# Editing a minibinder against a Bacteroidaceae S41 peptidase

The starting design was a 94-residue minibinder modelled along a strand and a neighbouring helix of peptidase S41 from Bacteroidaceae. A structure prediction model supplied every structure and every effect on binding described here, and none was measured.

Target sequence: MESEMLMDEVVRLLRQGCSVTLRVTGKSMCPFLMPTRDKVLLCPALSFRIGDIVLVGTATKEFVLHRIYEMGMDTLLLMGDGNLSQMEVCSRDVVLGKAVKIIRKGHEVDCSSRMERFLSLTWMRLRPFRRGLLVVCRFFLNGLDDKK

Starting binder sequence: MKVKKLYVFEFIAKEKPKEEFQAVAQLPFKVKLNGEEVEVGYIFYLKGGKNFAKIYASEKVSEEEAKEAVKIAYKDFFDLDAENIELIKVEELQ

Co-folded model of the target and the binder:
């Protein structure tokens, strides 16, 4: 009930063709989306592909902003970049929007740029080493983002 | 937090954000109002070139507190100032 009303309006805006910018609050998309520091511009998801970051709604009205790892005919397999093994399976029909830009103070990252695409797909392929990679990333970022 | 009220404001921002936006949103947003930390939800949006803010809040958040929340949230999100904040309407929510 409480957060449903605001997120219902966000969903309505996306379905009307509007873009919505959200501040990143979770750690599940580290290192590509850093909590508090990053904002993400979501646009209606008219099309999407493996490697895109999408917003989906769960049956319990929780919302997930994760990367597409696999695409079936009717289903998507999603995973957060900061997750070691947890994944989500959802219908294509519950995709509410996709990330097109990451906004940091002073600059923007285009999610479809060749560099960002390369980094994203490489990260996905390096999943067997993710535990070590995340330890390294968190070590260098510990003094910046672990203040909660 | 139980959302019981929706405040809608119009306001002026003398400086425009560097990034273009149609809407920005956050819930929960923790904000200190009159010395007490509360949670609100907000949406900032543009309509007809004007700035609007929706504040989703509990029953205990007054109009003046919601107005202060607009100032704080806008500064937090954009690092810019919201001025001349005027109430458009208040809705009681179920």
């Amino acid at each position: 009930m409480e957060s449903e009303m605001l997120m219902d309006e966000v969903v309505r805006l996306l379905r009307q063709g509007c873009s919505v910018t959200l501040r990143v609050t979770g750690k599940s998309m580290c290192p590509f989306l850093m909590p508090t520091r990053d904002k993400v511009l979501l646009c209606p998801a008219l099309s999407f592909r493996i490697g895109d970051i999408v917003l989906v709604g769960t049956a319990t009205k929780e919302f997930v902003l994760h990367r597409i790892y696999e695409m079936g005919m009717d289903t998507l397999l999603l995973m957060g970049d900061g997750n070691l093994s947890q994944m989500e399976v959802c219908s294509r029909d519950v995709v509410l929007g996709k990330a097109v830009k990451i906004i940091r103070k002073g600059h923007e990252v285009d999610c479809s740029s060749r560099m960002e695409r390369f980094l994203s797909l490489t990260w996905m392929r390096l999943r067997p080493f993710r535990r070590g990679l995340l330890v390294v990333c968190r070590f260098f970022l510990n003094g910046l983002d672990d203040k909660k | 937090m139980k959302v019981k009220k929706l405040y809608v404001f119009e306001f002026i921002a003398k400086e425009k954000p560097k990034e273009e936006f149609q809407a920005v949103a956050q819930l929960p947003f923790k904000v200190k109002l009159n010395g007490e930390e509360v949670e609100v939800g907000y949406i900032f949006y543009l309509k007809g070139g004007k700035n609007f803010a929706k504040i989703y809040a509990s029953e205990k958040v007054s109009e003046e507190e919601a107005k202060e929340a607009v100032k704080i949230a806008y500064k937090d999100f954009f690092d810019l100032d919201a001025e001349n904040i005027e109430l458009i309407k208040v809705e009681e929510l179920q």

The binder's second strand paired with the target's strand through backbone hydrogen bonds from Ala23 and Ala25 to target Thr21. Binder Leu27, Ile43, Lys54 and Tyr56 faced the helix carrying target Leu6 and Glu9, while binder Asp76 and Phe77 reached target Arg23 and Lys39, respectively. Each candidate was made from the incumbent, the best design so far, and compared with it. Residues belong to the binder unless marked as the target's.

## 1. Gln22Glu, Leu27Arg and Phe78Lys

Loop residue Gln22 had packed on target Cys18 and hydrogen-bonded to target Ser19. Leu27 had lain against target Ser3 and Leu6, and helical Phe78 had made no lasting contact. The candidate was a far poorer predicted binder and could not be placed reliably. Introducing charge at two contact positions may have been responsible, but the three edits could not be separated.

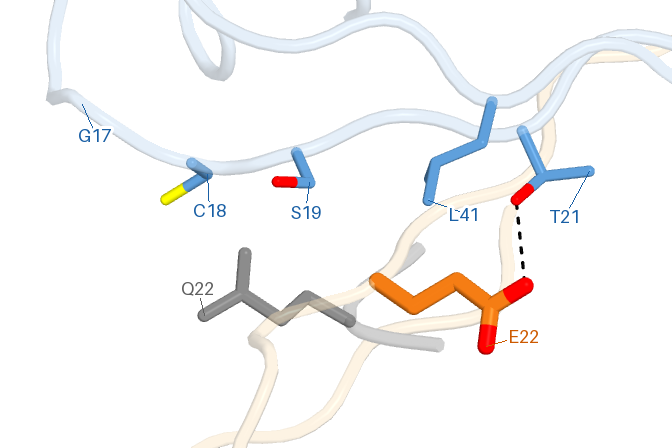
Gln22Glu near target Cys18, Ser19 and Thr21, with the old side chain in gray, the new one in orange and target residues in blue. Dashes in these pictures mark polar contacts in a single prediction; the text follows the consensus of the predictions, so the two can differ.

## 2. Val3Thr

Val3, in the binder's N-terminal loop, had rested on target Glu2. This edit gave a better predicted binder, which became the incumbent. Threonine only grazed Glu2, so added contact did not explain the gain. A polar group may simply suit this acidic neighbourhood better than a methyl.

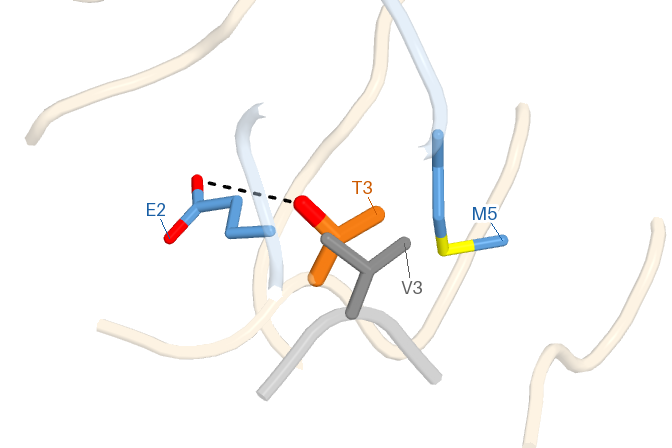
Val3Thr beside target Glu2 and Met5.

## 3. Tyr42Phe

Tyr42, on the fourth strand, had only brushed target Leu6. Removing its hydroxyl produced a far better predicted binder, and the edit was carried forward. Phenylalanine was just as marginal a contact. Elsewhere, Pro28 met target Thr25 and Asp76 gained a backbone hydrogen bond to target Arg23, while Phe77 left target Thr21. The benefit was probably indirect, perhaps arising from the binder's own packing.

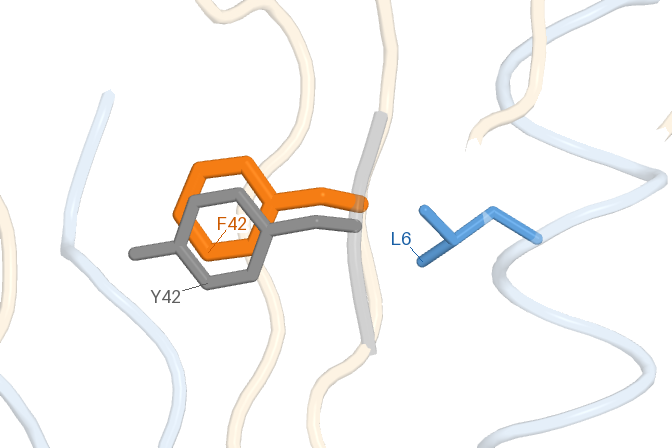
Tyr42Phe with target Leu6.

## 4. Tyr56Met

Tyr56, on the fifth strand, had covered target Met5 and Leu6. With methionine there, the design was a far poorer predicted binder. The new side chain kept Leu6 but traded Met5 for target Ser3, suggesting that a flexible hydrophobic chain was no substitute for the broad ring.

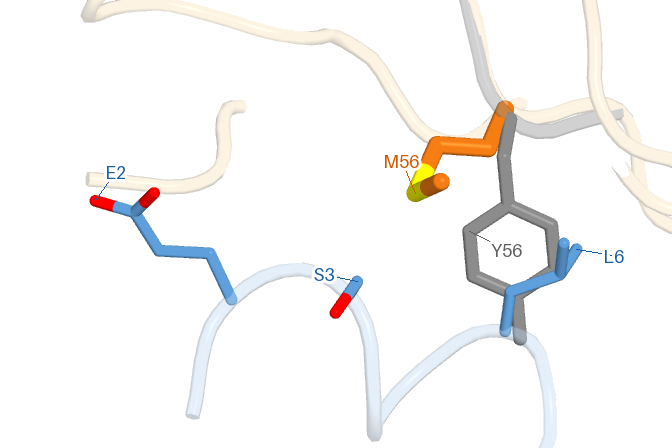
Tyr56Met near target Glu2, Ser3 and Leu6, with the old binder laid onto the new pose.

## 5. Ala25Thr

In the incumbent, Ala25 formed backbone hydrogen bonds with target Thr21 and Arg23. The threonine candidate was a poorer predicted binder. It preserved the pairing and added packing on target Leu22, so lost contact was not the evident cause. A branched, partly polar side chain may have fitted poorly among the target's hydrophobic residues.

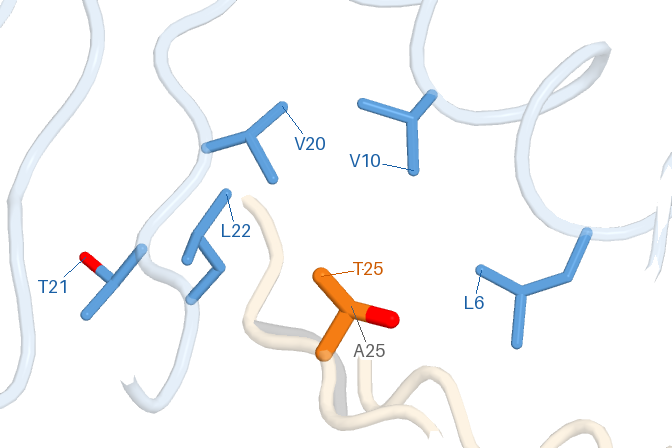
Ala25Thr among target Leu6, Val10, Val20, Thr21 and Leu22.

## 6. Met1Thr, Glu19Phe and Tyr56His

Met1 had packed on target Glu2 and hydrogen-bonded to it through the backbone. Loop residue Glu19 had touched target Ile103, close to the like charge of target Glu108, and Tyr56 had lain over target Met5 and Leu6. Together, the edits made a far poorer predicted binder. Thr1 held no persistent contact, whereas Phe19 and His56 retained their predecessors' packing partners. Either the released terminus or the smaller, more polar ring at 56 could have contributed, but no edit was isolated.

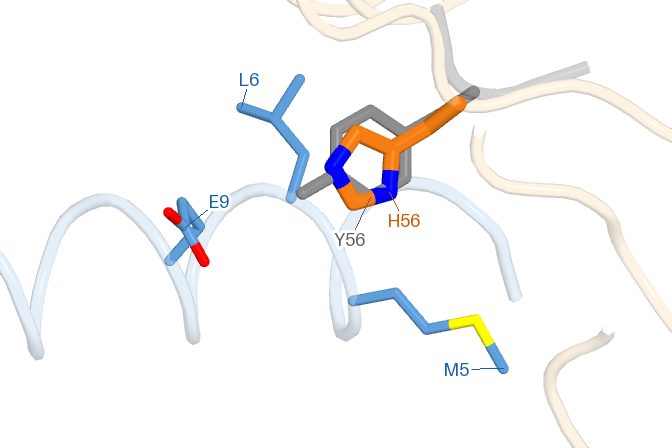
Tyr56His beside target Met5, Leu6 and Glu9.

## 7. Leu27Phe, Ile43Leu and Asp76His

Leu27 had contacted target Ser3 and Leu6, and Ile43, on the fourth strand, had contacted target Leu6 and Glu9. Asp76, in the binder's helix, had formed a salt bridge and a backbone hydrogen bond with target Arg23. A poorer predicted binder resulted. Phe27 turned toward target Met1, Glu2 and Ser3, Leu43 lay on target Glu9 and Leu13, and His76 hydrogen-bonded to Arg23 without a salt bridge. Uncovering Leu6 and losing the charge pair were both plausible costs.

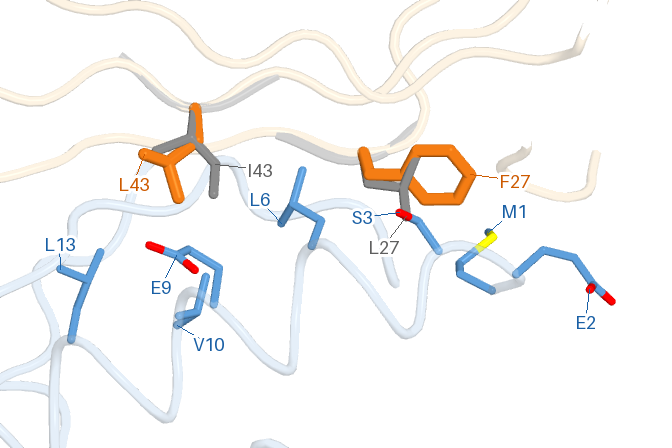
Leu27Phe and Ile43Leu along target Met1, Glu2, Ser3, Leu6, Glu9, Val10 and Leu13.

## 8. Tyr56Glu

Here an acid replaced the ring that covered target Met5 and Leu6. The candidate proved a poorer predicted binder. Glu56 hydrogen-bonded to the backbone of both residues but packed only on Leu6, and it approached the like charge of target Glu4. Binder Leu6 picked up target Met5 and Lys54 packed on target Glu9, but Leu27 lost target Leu6. Repulsion and altered packing may have outweighed the new bonds.

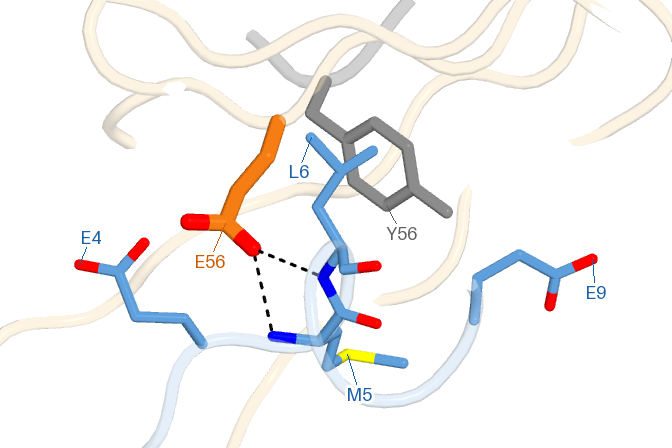
Tyr56Glu near target Glu4, Met5, Leu6 and Glu9.

## 9. Phe77Val

Helical Phe77 had packed on target Arg23 and Lys39, with a backbone hydrogen bond to the latter. Valine made the design a far poorer predicted binder. It scarcely reached either residue, and Asp76 lost its backbone bond to Arg23. The ring probably provided a surface for these long basic side chains that valine was too short to offer.

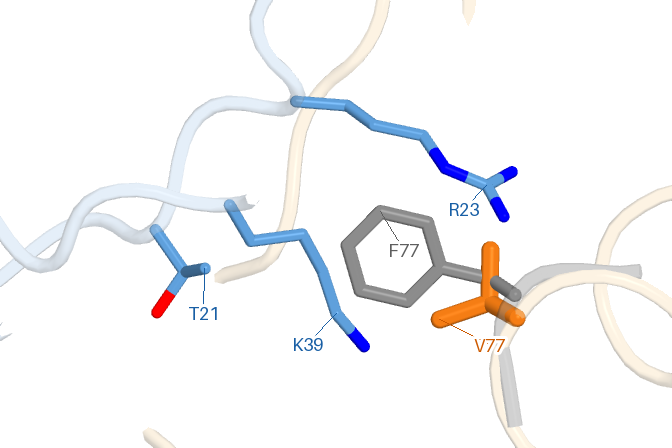
Phe77Val with target Thr21, Arg23 and Lys39.

## 10. Gln22Ser, Val24Asp and Ala25Val

Gln22 had engaged target Cys18 and Ser19, Val24 had packed on target Thr21, and Ala25 had paired with the target's backbone. This combination was a far poorer predicted binder, with no dependable pose. Aspartate generally disfavours strands, and valine repeated the branching tried with Ala25Thr. Either could have disturbed the pairing, although the shortened residue 22 might also have mattered.

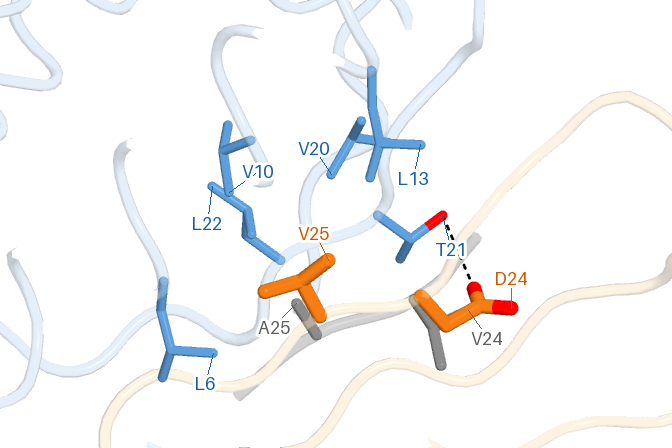
Ala25Val and Val24Asp near target Val10, Val20, Thr21 and Leu22.

## 11. Tyr56Phe

This edit removed the hydroxyl from the ring lying on target Met5 and Leu6. The candidate was about as good a predicted binder as the incumbent, which stayed in place. Phenylalanine kept both contacts. Set beside the methionine and glutamate results, this suggested that the ring was tyrosine's useful part.

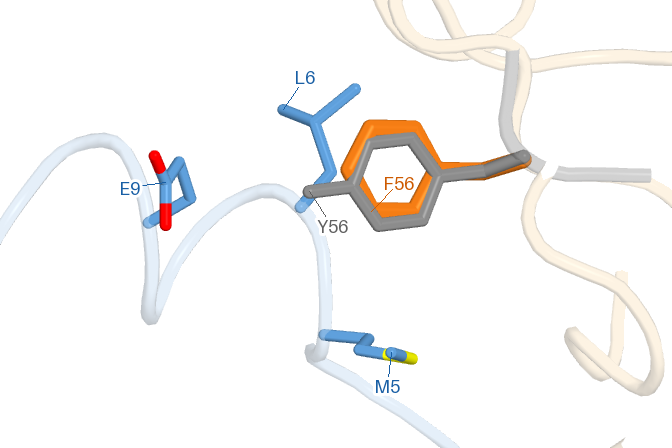
Tyr56Phe beside target Met5, Leu6 and Glu9.

## 12. Gln26Val

Gln26, on the pairing strand, had both packed on and hydrogen-bonded to target Arg23. The edit yielded a far poorer predicted binder whose position on the target was uncertain. Although valine favours strands, it lacks glutamine's reach and amide, which were probably needed to engage the arginine.

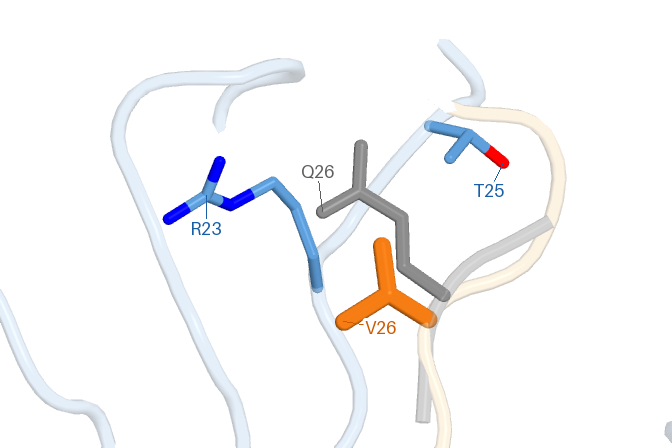
Gln26Val near target Arg23 and Thr25.

## 13. Gly41Arg

Gly41, on the fourth strand, had made only glancing contact with target Leu6. Arginine gave a far poorer predicted binder, and no trustworthy complex emerged. The glycine may have left room for the target's helix, space that a long, charged side chain would crowd.

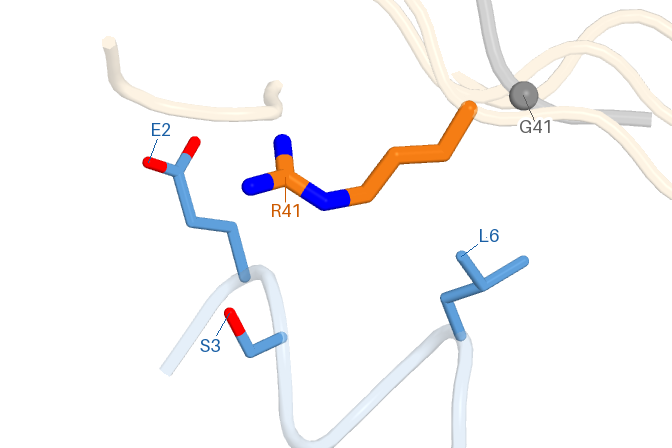
Gly41Arg near target Glu2, Ser3 and Leu6.

## 14. Ile43Ser

Ile43 had lain against target Leu6 and Glu9. The serine candidate was a far poorer predicted binder and lacked a well-defined binding mode. A small polar residue presumably removed hydrophobic cover from Leu6, and it may also have weakened the binder's sheet.

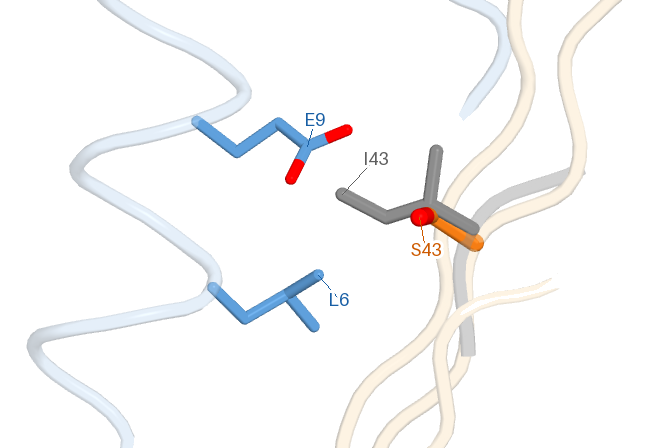
Ile43Ser with target Leu6 and Glu9.

## 15. Ala23Phe, Val24Ser and Tyr56Glu

Ala23 had touched target Val20 while pairing with target Thr21. Val24 had packed on that threonine, and Tyr56 on target Met5 and Leu6. The three edits made a better predicted binder, which became the incumbent.

The pose shifted. Phe23 kept the pairing and reached target Leu13 and Cys18 as well as Val20, whereas Ser24 hardly met Thr21. Glu56 packed on Met5 and Leu6 and hydrogen-bonded to the Leu6 backbone. Glu19 gained a salt bridge with target Lys39, and Lys54 moved away from target Arg12 to pack on target Leu6 and Glu9. Gln22 lost its Cys18 packing and a hydrogen bond to target Ser19.

Filling the hydrophobic patch with Phe23 was a plausible source of the gain, but that edit was never tested alone. Since Tyr56Glu by itself had been unfavourable, the new pose may have accommodated it better, or the other edits may have offset its cost.

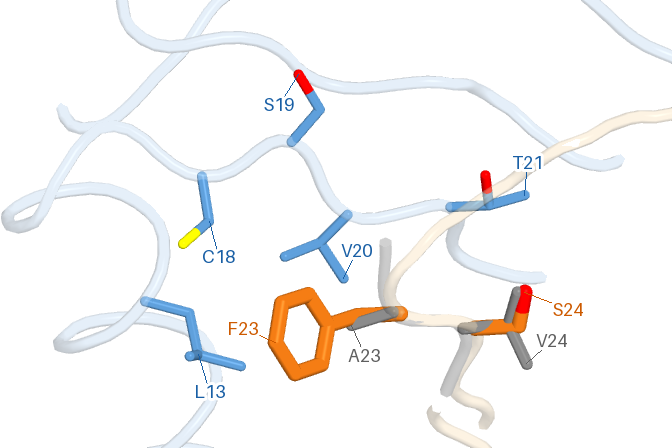
Ala23Phe and Val24Ser beside target Leu13, Cys18, Ser19, Val20 and Thr21.

## 16. Phe21Val, Phe23His and Leu27Lys

Loop residue Phe21 had packed on target Thr21 and Ile103, Phe23 on target Leu13, Cys18 and Val20, and Leu27 on target Leu6 and Met7. Replacing all three produced a far poorer predicted binder. In a shifted pose, Val21 touched target Leu41 instead, His23 lost Cys18 and Lys27 lost Leu6. Lys54 also left target Leu6, and Glu56 lost its hydrogen bond there. Reduced hydrophobic packing was the likely cause, though the share of each edit was unknown.

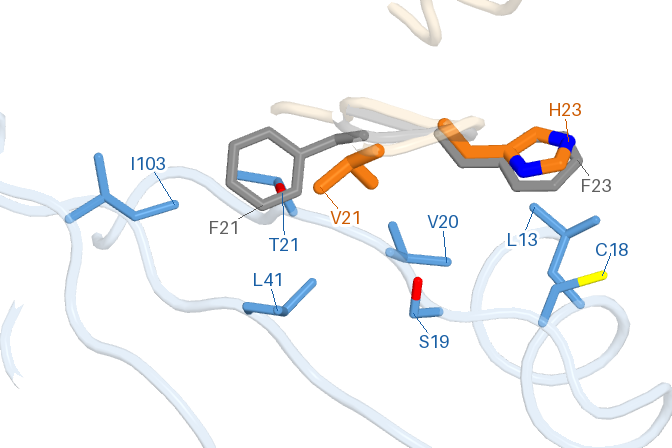
Phe23His and Phe21Val among target Leu13, Cys18, Val20, Thr21, Leu41 and Ile103.

## The resulting design and what the target favoured

Candidate 15 was the best design overall, carrying Val3Thr, Ala23Phe, Val24Ser, Tyr42Phe and Tyr56Glu. It was a far better predicted binder than the starting design, with a confidently modelled interface.

Final binder sequence: MKTKKLYVFEFIAKEKPKEEFQFSAQLPFKVKLNGEEVEVGFIFYLKGGKNFAKIEASEKVSEEEAKEAVKIAYKDFFDLDAENIELIKVEELQ

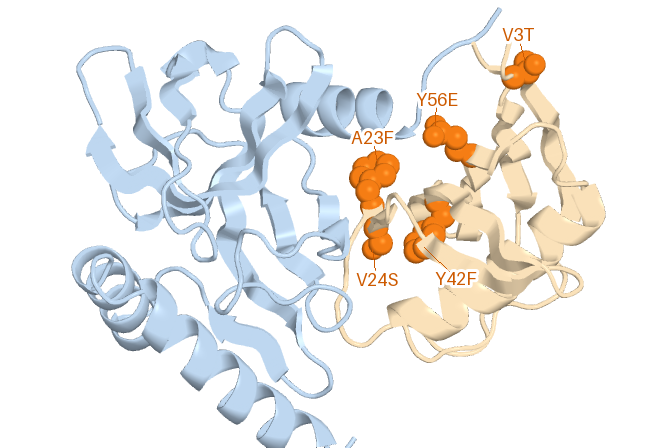
The final complex, with the target in pale blue, the binder in pale orange and side chains that differ from the start as orange spheres.

The predictions favoured a strand paired with target Thr21 and Arg23, with alanine at binder position 25. Phenylalanines at 21 and 23 covered target Ile103 and the Leu13, Cys18 and Val20 patch, although the evidence for them came from combined edits. Around target Leu6, the preferred residues were aliphatic at 27 and 43 and glycine at 41, with Lys54 pairing with target Glu9. Position 56 favoured an aromatic ring in the earlier pose, and glutamate was retained only alongside the edits at 23 and 24. Target Arg23 and Lys39 were best served by a long amide at 26, a large ring at 77 and acids at 19 and 76. At the margins, Thr3 and Phe42 helped despite little direct contact.

The predictions argued against branching at 25, a bulky charged residue at 41, methionine at 56 and shorter side chains at 26, 43 or 77.